# Side-chain replacements in a minibinder against integration host factor subunit alpha

The target was integration host factor subunit alpha.

Target sequence: MRKSDISRRIADQTGFKQIKADDVVDVILQEIKQTLSRGESVILRRFGTFEVYAKNARDGRNPKTGEPAEIAARNIVRFKPGKPFKDAVNNLLLVETNKS

Starting binder sequence: DNEEMSLDDEEKMLALIGEPLIEASVKGVKALKKKMKKAKSKKELLAARKEAAFRIAGIFGNKSIRRKLAERIKEVLNQ

Backbone model:
Amino acid sequence: MRKSDISRRIADQTGFKQIKADDVVDVILQEIKQTLSRGESVILRRFGTFEVYAKNARDGRNPKTGEPAEIAARNIVRFKPGKPFKDAVNNLLLVETNKS
Amino acid sequence: DNEEMSLDDEEKMLALIGEPLIEASVKGVKALKKKMKKAKSKKELLAARKEAAFRIAGIFGNKSIRRKLAERIKEVLNQ
Repeated sequence: MRKSDISRRIADQTGFKQIKADDVVDVILQEIKQTLSRGESVILRRFGTFEVYAKNARDGRNPKTGEPAEIAARNIVRFKPGKPFKDAVNNLLLVETNKS
Repeated sequence: DNEEMSLDDEEKMLALIGEPLIEASVKGVKALKKKMKKAKSKKELLAARKEAAFRIAGIFGNKSIRRKLAERIKEVLNQ
């Protein structure tokens, strides 16, 4: 799903101008990214939480030479679904449980 | 399991937040339009925009995020 798809759906359902819908989406994305960049969680009520974790540096290999090389430590973002979202997904999965 | 992403992975983030963001934005803007039709003063128009901004920002549980976003969204709605 692209940003423009989200903005277009907001504009279509509300009669809002596309450029205003884009601006609302941009503001929200910028704040989420900035918050996660500080190492802080982002909580979406009734949906889930974005959390930041450090990944340790680990050994790897230089793909050109085959020589050992260290993969740098890095931060990742993990999404933790909330209970209402999990229940909705589980209901979809329980529709077809068998094979002939 | 696609719950892990880099901080720069905007496409994965949008896939996760897209539907709740659309829902919150649509509800907020529809409420705004309804109140703007009934507004009798500049004060009521400003209050309607502020309420819509808080409804949209209300999807977030973090107080700091909600406060910052409500002000920024209110500015967008004023344009």

All structures and outcomes were computed, not measured, with each effect judged by comparing predicted interfaces.

## L14F and V29A

The first candidate carried L14F and V29A, both in helix 1, and performed about as well in silico as the starting design, which remained the template. L14 had rested against target R2, K3, I6 and L29; phenylalanine exchanged R2 for V25 and kept the others. Alanine at binder position 29 still reached target T14 and F16, so both sites stayed covered.

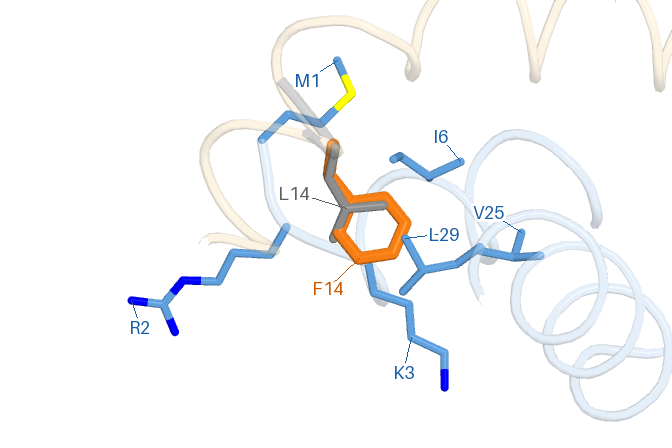
L14F, with the old side chain in gray, the new one in orange, and target residues including K3, I6, V25 and L29 in blue. Throughout, dashed lines are the polar contacts of just the one model drawn; the discussion ignores those that don't recur across predictions.

## L14P and I73V

Combining L14P in helix 1 with I73V in helix 3 left predicted binding essentially unchanged. Proline kept target R2 and K3 but lost I6 and L29, while the shorter V73 left target I28 and only grazed V27. New contacts, including a backbone hydrogen bond from binder A15 to target M1, may have offset these losses.

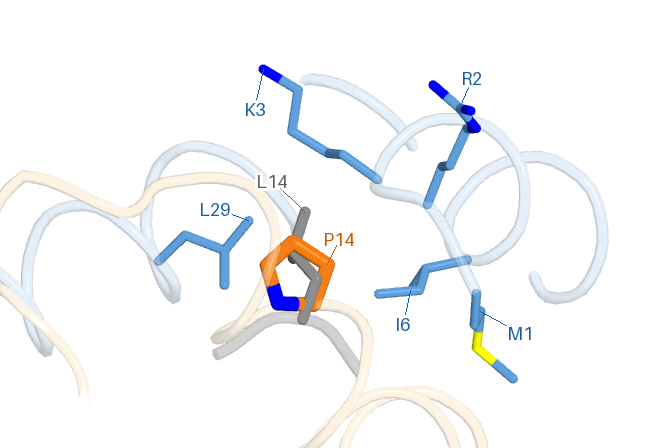
L14P beside target M1, R2, K3, I6 and L29.

## N62E

N62E, in the loop between helices 2 and 3, matched the template in silico. Asparagine had hydrogen-bonded to the backbone of target S41 and I43. Glutamate, whose charged side chain cannot donate a hydrogen bond, hardly engaged either residue. The original bonds therefore seemed dispensable.

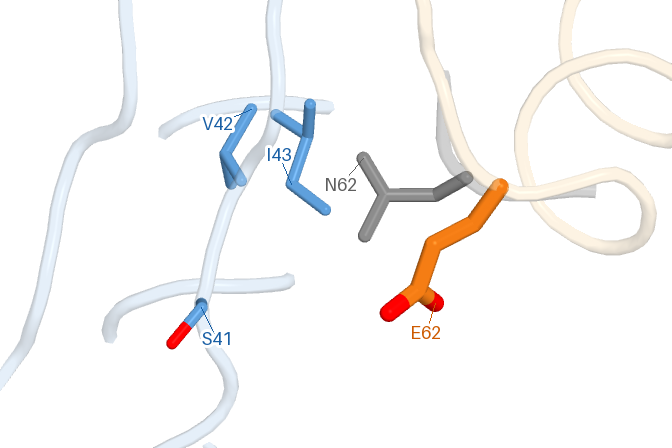
N62E next to target S41, V42 and I43.

## L69A

The candidate with L69A in helix 3 outperformed the template in silico. Leucine had lain against target V27, I28 and E31, which alanine only brushed. Elsewhere, binder E10 and M13 gained contact with target L29, and M13 also reached target K33. The local loss of packing did not explain the improvement, although removing bulk may have let helix 1 settle more closely. L69A was carried forward.

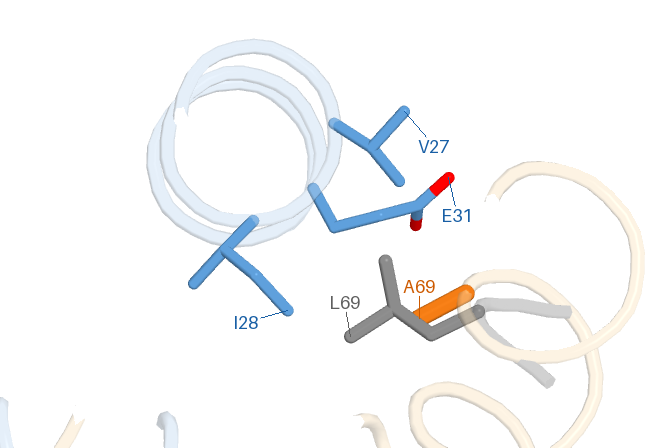
L69A opposite target V27, I28 and E31.

## L7P and I17V

Together, L7P in the N-terminal loop and I17V in helix 1 were predicted to strengthen binding. Proline retained leucine's contacts with target L36 and V77 and traded N75 for S37. Valine stayed against target L44 and F50 but lost I32, and binder I56 newly met target V24. Proline restricts the backbone and may have steadied the loop, but neither replacement was tested alone. Both entered the template.

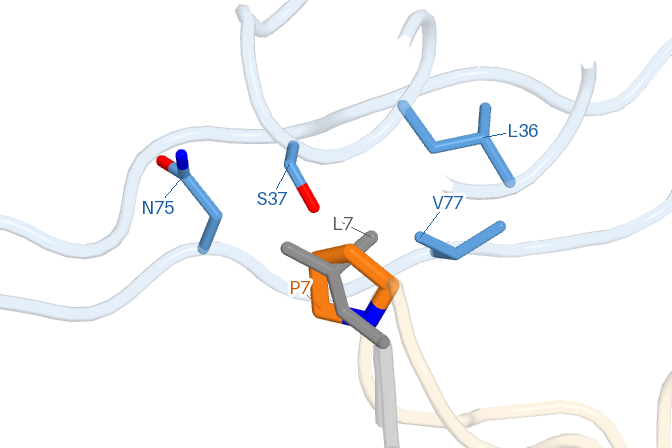
L7P among target L36, S37, N75 and V77.

## F60L

F60L, in the loop after helix 2, made no appreciable difference to predicted binding. The phenylalanine ring had occupied a largely hydrophobic site formed by target I28, E31, I32, V42 and L44. Leucine held only I32, while binder V17 also gained contact with that residue. Filling the site completely was apparently unnecessary.

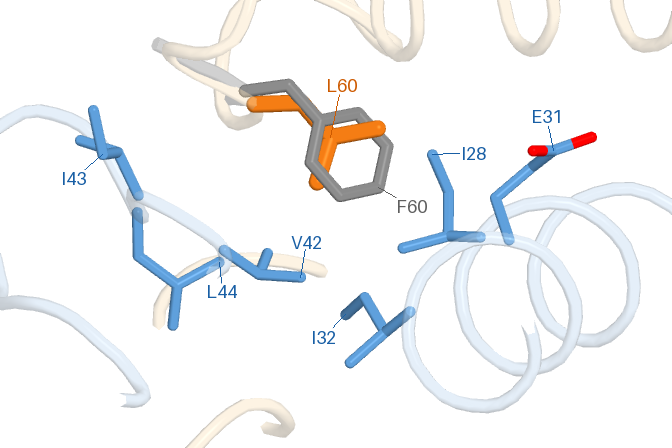
F60L surrounded by target I28, E31, I32, V42 and L44.

## E4Y and D8N

A candidate bearing E4Y and D8N in the N-terminal loop was level with the template in silico. Tyrosine kept target I76 and replaced glutamate's salt bridge to target R78 with packing against the same arginine, plausibly an even exchange. Binder position 8 remained peripheral, with aspartate skimming target K33 and asparagine skimming K33 and S37.

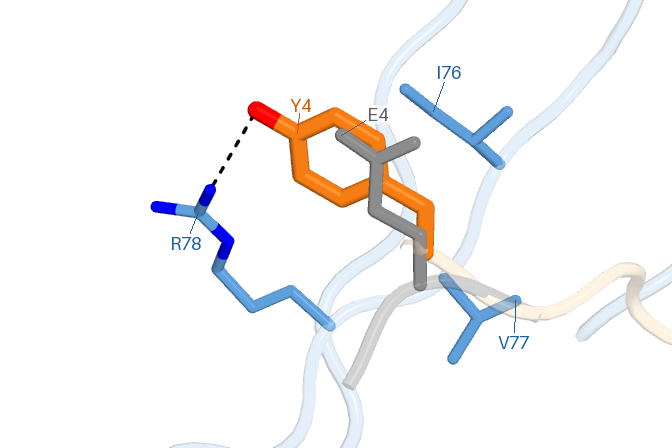
E4Y alongside target I76, V77 and R78.

## F60I

With F60I, predicted binding stayed about the same. Isoleucine gave up the ring's broad contact and made only glancing approaches to target I28, I43 and R45. Binder V17 and I59 also lost target L44. As with leucine, binder V17 gained target I32 and binder I73 gained target V24, which may have compensated for the smaller side chain.

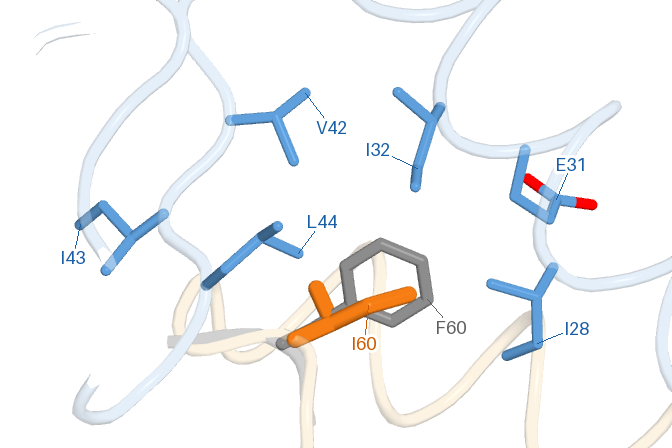
F60I near target I28, I32, I43 and L44.

## M13V

The helix 1 replacement M13V was neutral in silico. Methionine had touched target L29, I32 and K33, and valine kept the hydrophobic pair while losing the lysine. A short nonpolar side chain thus appeared sufficient for this patch.

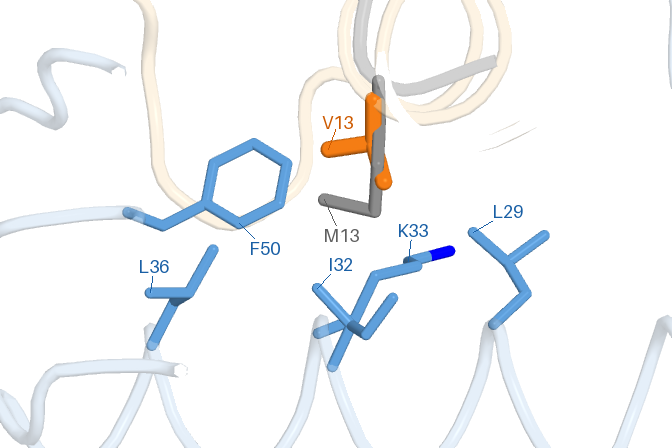
M13V facing target L29, I32 and K33.

## Q79W

Q79W, at the binder's C-terminus, was predicted to weaken binding. Glutamine had been linked to target K20 by a hydrogen bond involving the backbone, whereas tryptophan found no consistent partner. Binder L14 also lost target R2. A large hydrophobic ring with nothing to bury it probably suited this chain end poorly, and the template kept Q79.

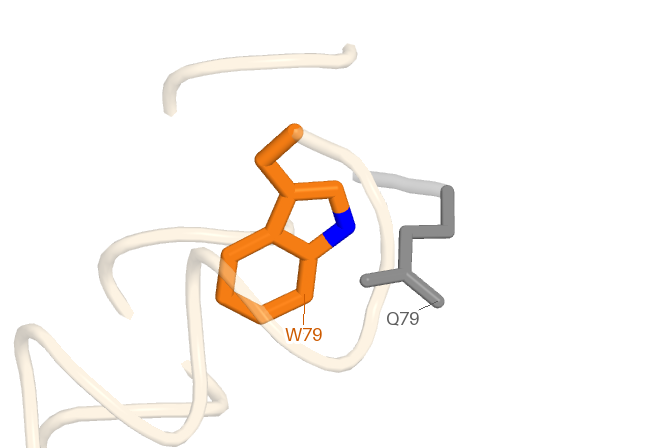
Q79W, with the old binder laid onto the new pose and no target residue close enough to be drawn.

## S25D

The S25D candidate, altered in helix 1, underperformed the template in silico. Serine had sat against target I10, but aspartate made no lasting contact with the target. The salt bridge between binder E19 and target R9 disappeared, as did the contact between binder V17 and target L44. Burying a carboxylate beside isoleucine is costly, so the charge may have displaced the helix. S25 was retained.

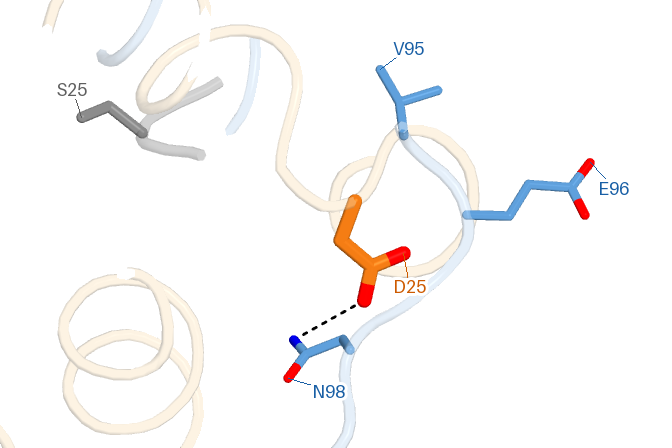
S25D, with the old binder laid onto the new pose and target V95, E96 and N98 drawn.

## G18Q and P20M

Predicted binding was much weaker with G18Q and P20M in helix 1. Glutamine pressed against target M1 and I6, which glycine had scarcely reached, and methionine added target L44 to proline's contact with F47. However, binder E4 lost target I76, and binder M5 lost both target F50 and its backbone hydrogen bond to V77. The extra bulk may have shifted the binder enough to loosen its N-terminal loop. The separate effects were unknown, and neither replacement was kept.

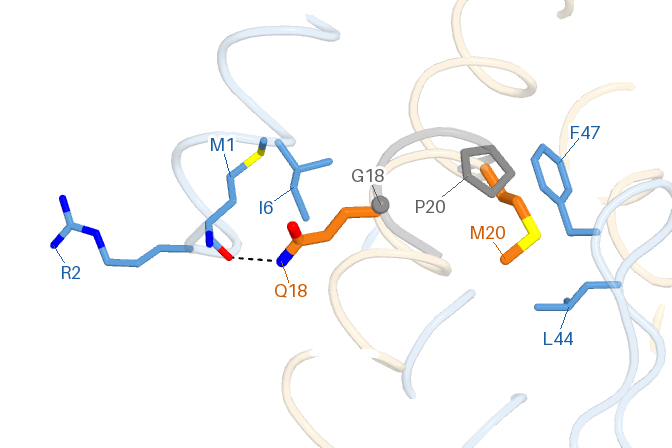
G18Q and P20M with target M1, I6, L44 and F47.

## F60W

F60W underperformed the template by a wide margin in silico. Tryptophan kept I28, E31 and I32 on the target helix but lost V42 and L44 on the neighboring strand, and binder N62 also lost V42. Lost strand contacts alone were an unlikely cause, since leucine and isoleucine had given them up without penalty. More plausibly, the site tolerated smaller side chains but could not comfortably house an indole ring. F60 stayed.

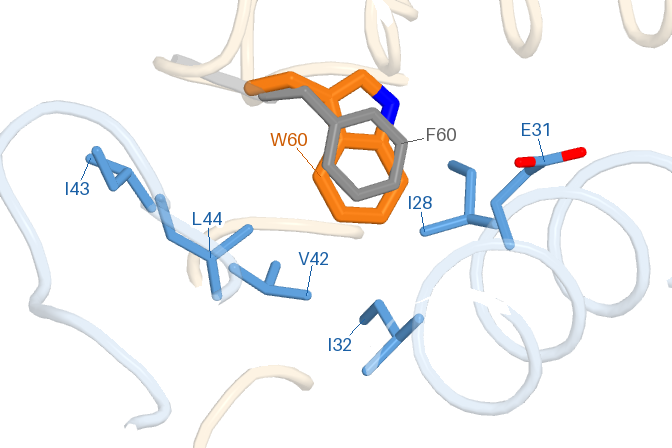
F60W amid target I28, E31, I32, V42 and L44.

## V29L

Predicted binding became stronger with V29L in helix 1. Leucine met the same target residues as valine, T14 and F16, but the contact spread along the helix: binder K30 reached T14 and binder L32 reached F16. Binder K33 lost its hydrogen bond to the target T14 backbone. Leucine's longer reach and greater preference for helices may have seated this segment better against the aromatic ring. V29L joined the template.

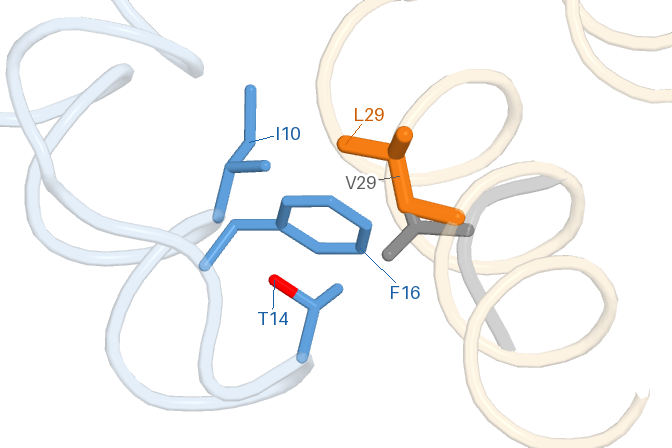
V29L beside target I10, T14 and F16.

## L14S and I22K

The helix 1 pair L14S and I22K was predicted to weaken binding greatly. Serine preserved leucine's contacts with target K3 and L29. Isoleucine had covered target I6, R9 and I10, whereas lysine retained only R9, placing a positive charge beside another. The lost hydrophobic contacts and the earlier tolerance at binder position 14 made I22K the likelier cause, although no candidate isolated it. The pair was dropped.

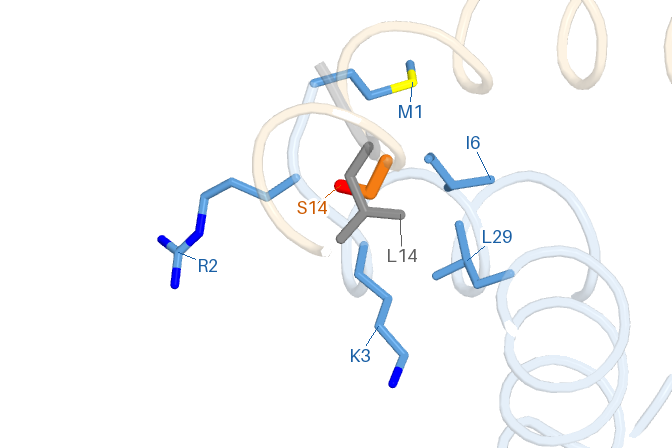
L14S near target R2, K3, I6 and L29.

## E3Q and K68Y

E3Q in the N-terminal loop and K68Y in helix 3 gave a candidate comparable to the template in silico. Either residue at binder position 3 lay at the fringe of target V77, R78 and F79. Tyrosine kept lysine's contact with target E31 and removed a positive charge near target R38. Any relief may have been canceled by the loss of hydrogen bonds from binder R72 and Q79 to target Q34 and K20, respectively.

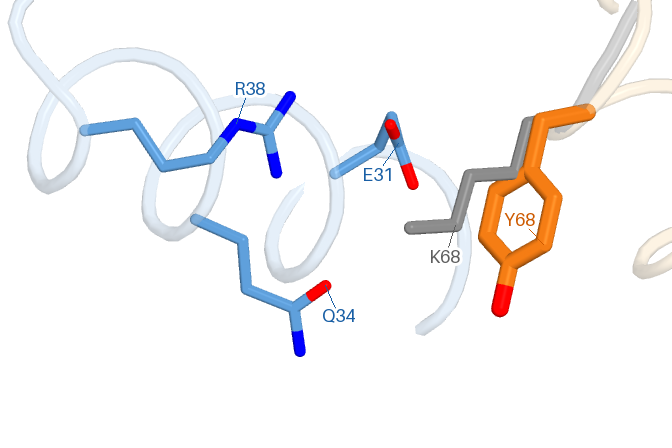
K68Y opposite target E31, Q34 and R38.

## G58S

G58S in helix 2 had no clear effect on predicted binding. Glycine and serine both formed a backbone hydrogen bond with target R45. The added hydroxyl group gained no new partner, which suggested that the interaction depended little on the side chain.

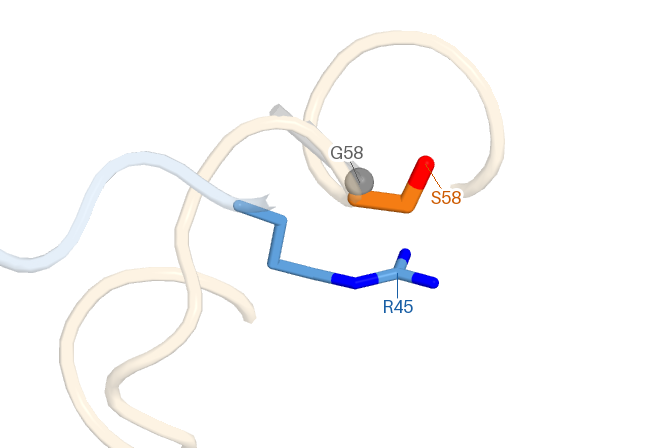
G58S next to target R45.

## R72M

The candidate carrying R72M in helix 3 was on a par with the template in silico. Methionine maintained packing against target V27 and E31 but lacked arginine's salt bridge to E31 and hydrogen bond to target Q34. Binder K68 formed a salt bridge with E31 instead, perhaps making up the difference.

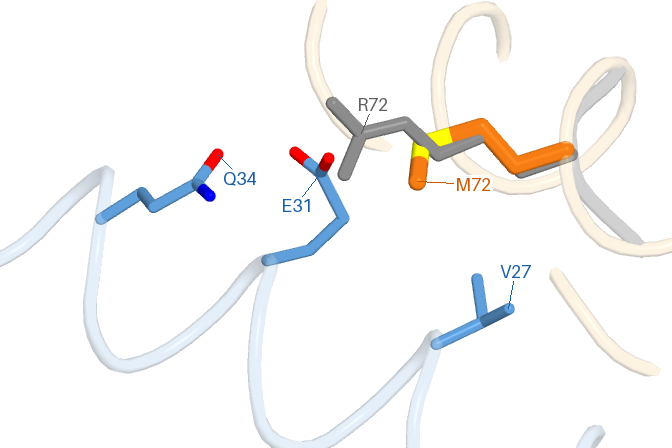
R72M facing target V27, E31 and Q34.

## S6D

S6D in the N-terminal loop left predicted binding much as it was. Serine had made marginal contact with target V77, and aspartate was similarly loose against target R74, N75 and V77. No salt bridge formed with the arginine, so the new charge seemed to contribute little, and the template stood.

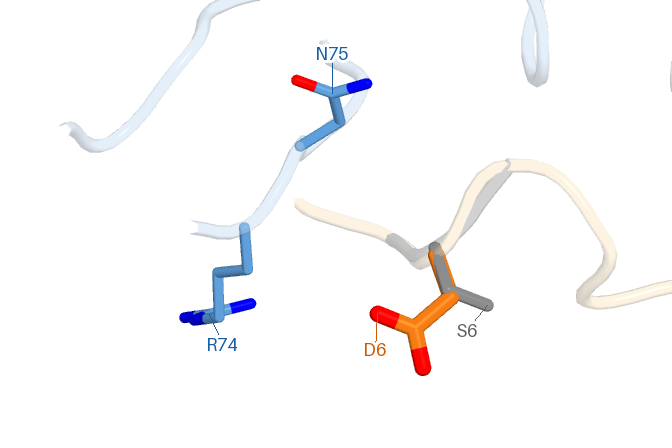
S6D near target R74 and N75.

## The design with L7P, I17V, V29L and L69A

The best design of the series carried L7P, I17V, V29L and L69A. It far outperformed the starting design in silico, and its interface was predicted with confidence.

Final binder sequence: DNEEMSPDDEEKMLALVGEPLIEASVKGLKALKKKMKKAKSKKELLAARKEAAFRIAGIFGNKSIRRKAAERIKEVLNQ

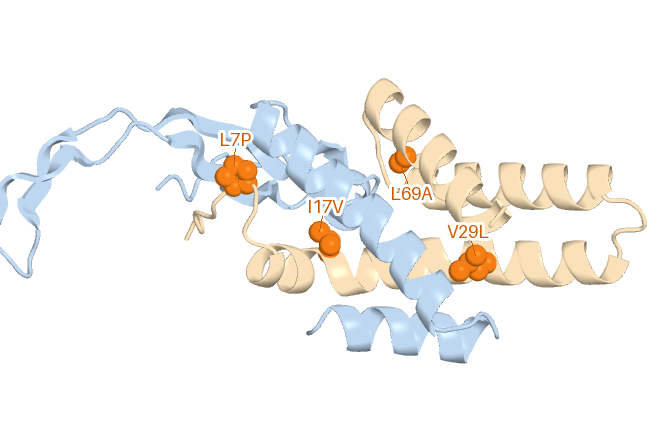
The whole final complex, with the target in pale blue, the binder in pale orange, and side chains that differ from the start as orange spheres.

## What the predictions favored

The predictions favored a largely nonpolar face along binder helix 1. M13, L16, V17, P20 and L21 covered a target surface that included V25, I28, L29, I32, L44, F47 and F50. Farther along, the preferred pattern was a hydrophobic I22 against target I6 and I10, a small uncharged S25 beside target I10, and leucine at binder position 29 against target T14 and F16.

The binder's loops held the target's strands through backbone hydrogen bonds, from M5 to target V77 and from I59 and G61 to target R45 and I43. Proline at binder position 7 was favored together with valine at 17. Position 60 accepted phenylalanine, leucine or isoleucine, and in helix 3 alanine was preferred to leucine at 69. The polar side chains at binder positions 4, 62, 68 and 72 could be exchanged with little predicted effect, despite the hydrogen bonds or salt bridges that several of them made.

The predictions disfavored tryptophan at binder positions 60 and 79, aspartate at 25, and the pairs G18Q with P20M and L14S with I22K. Overall, they favored moderately sized nonpolar side chains on the target's hydrophobic patches, with new charges kept off that face and no added bulk that disturbed the loops' hold on the strands.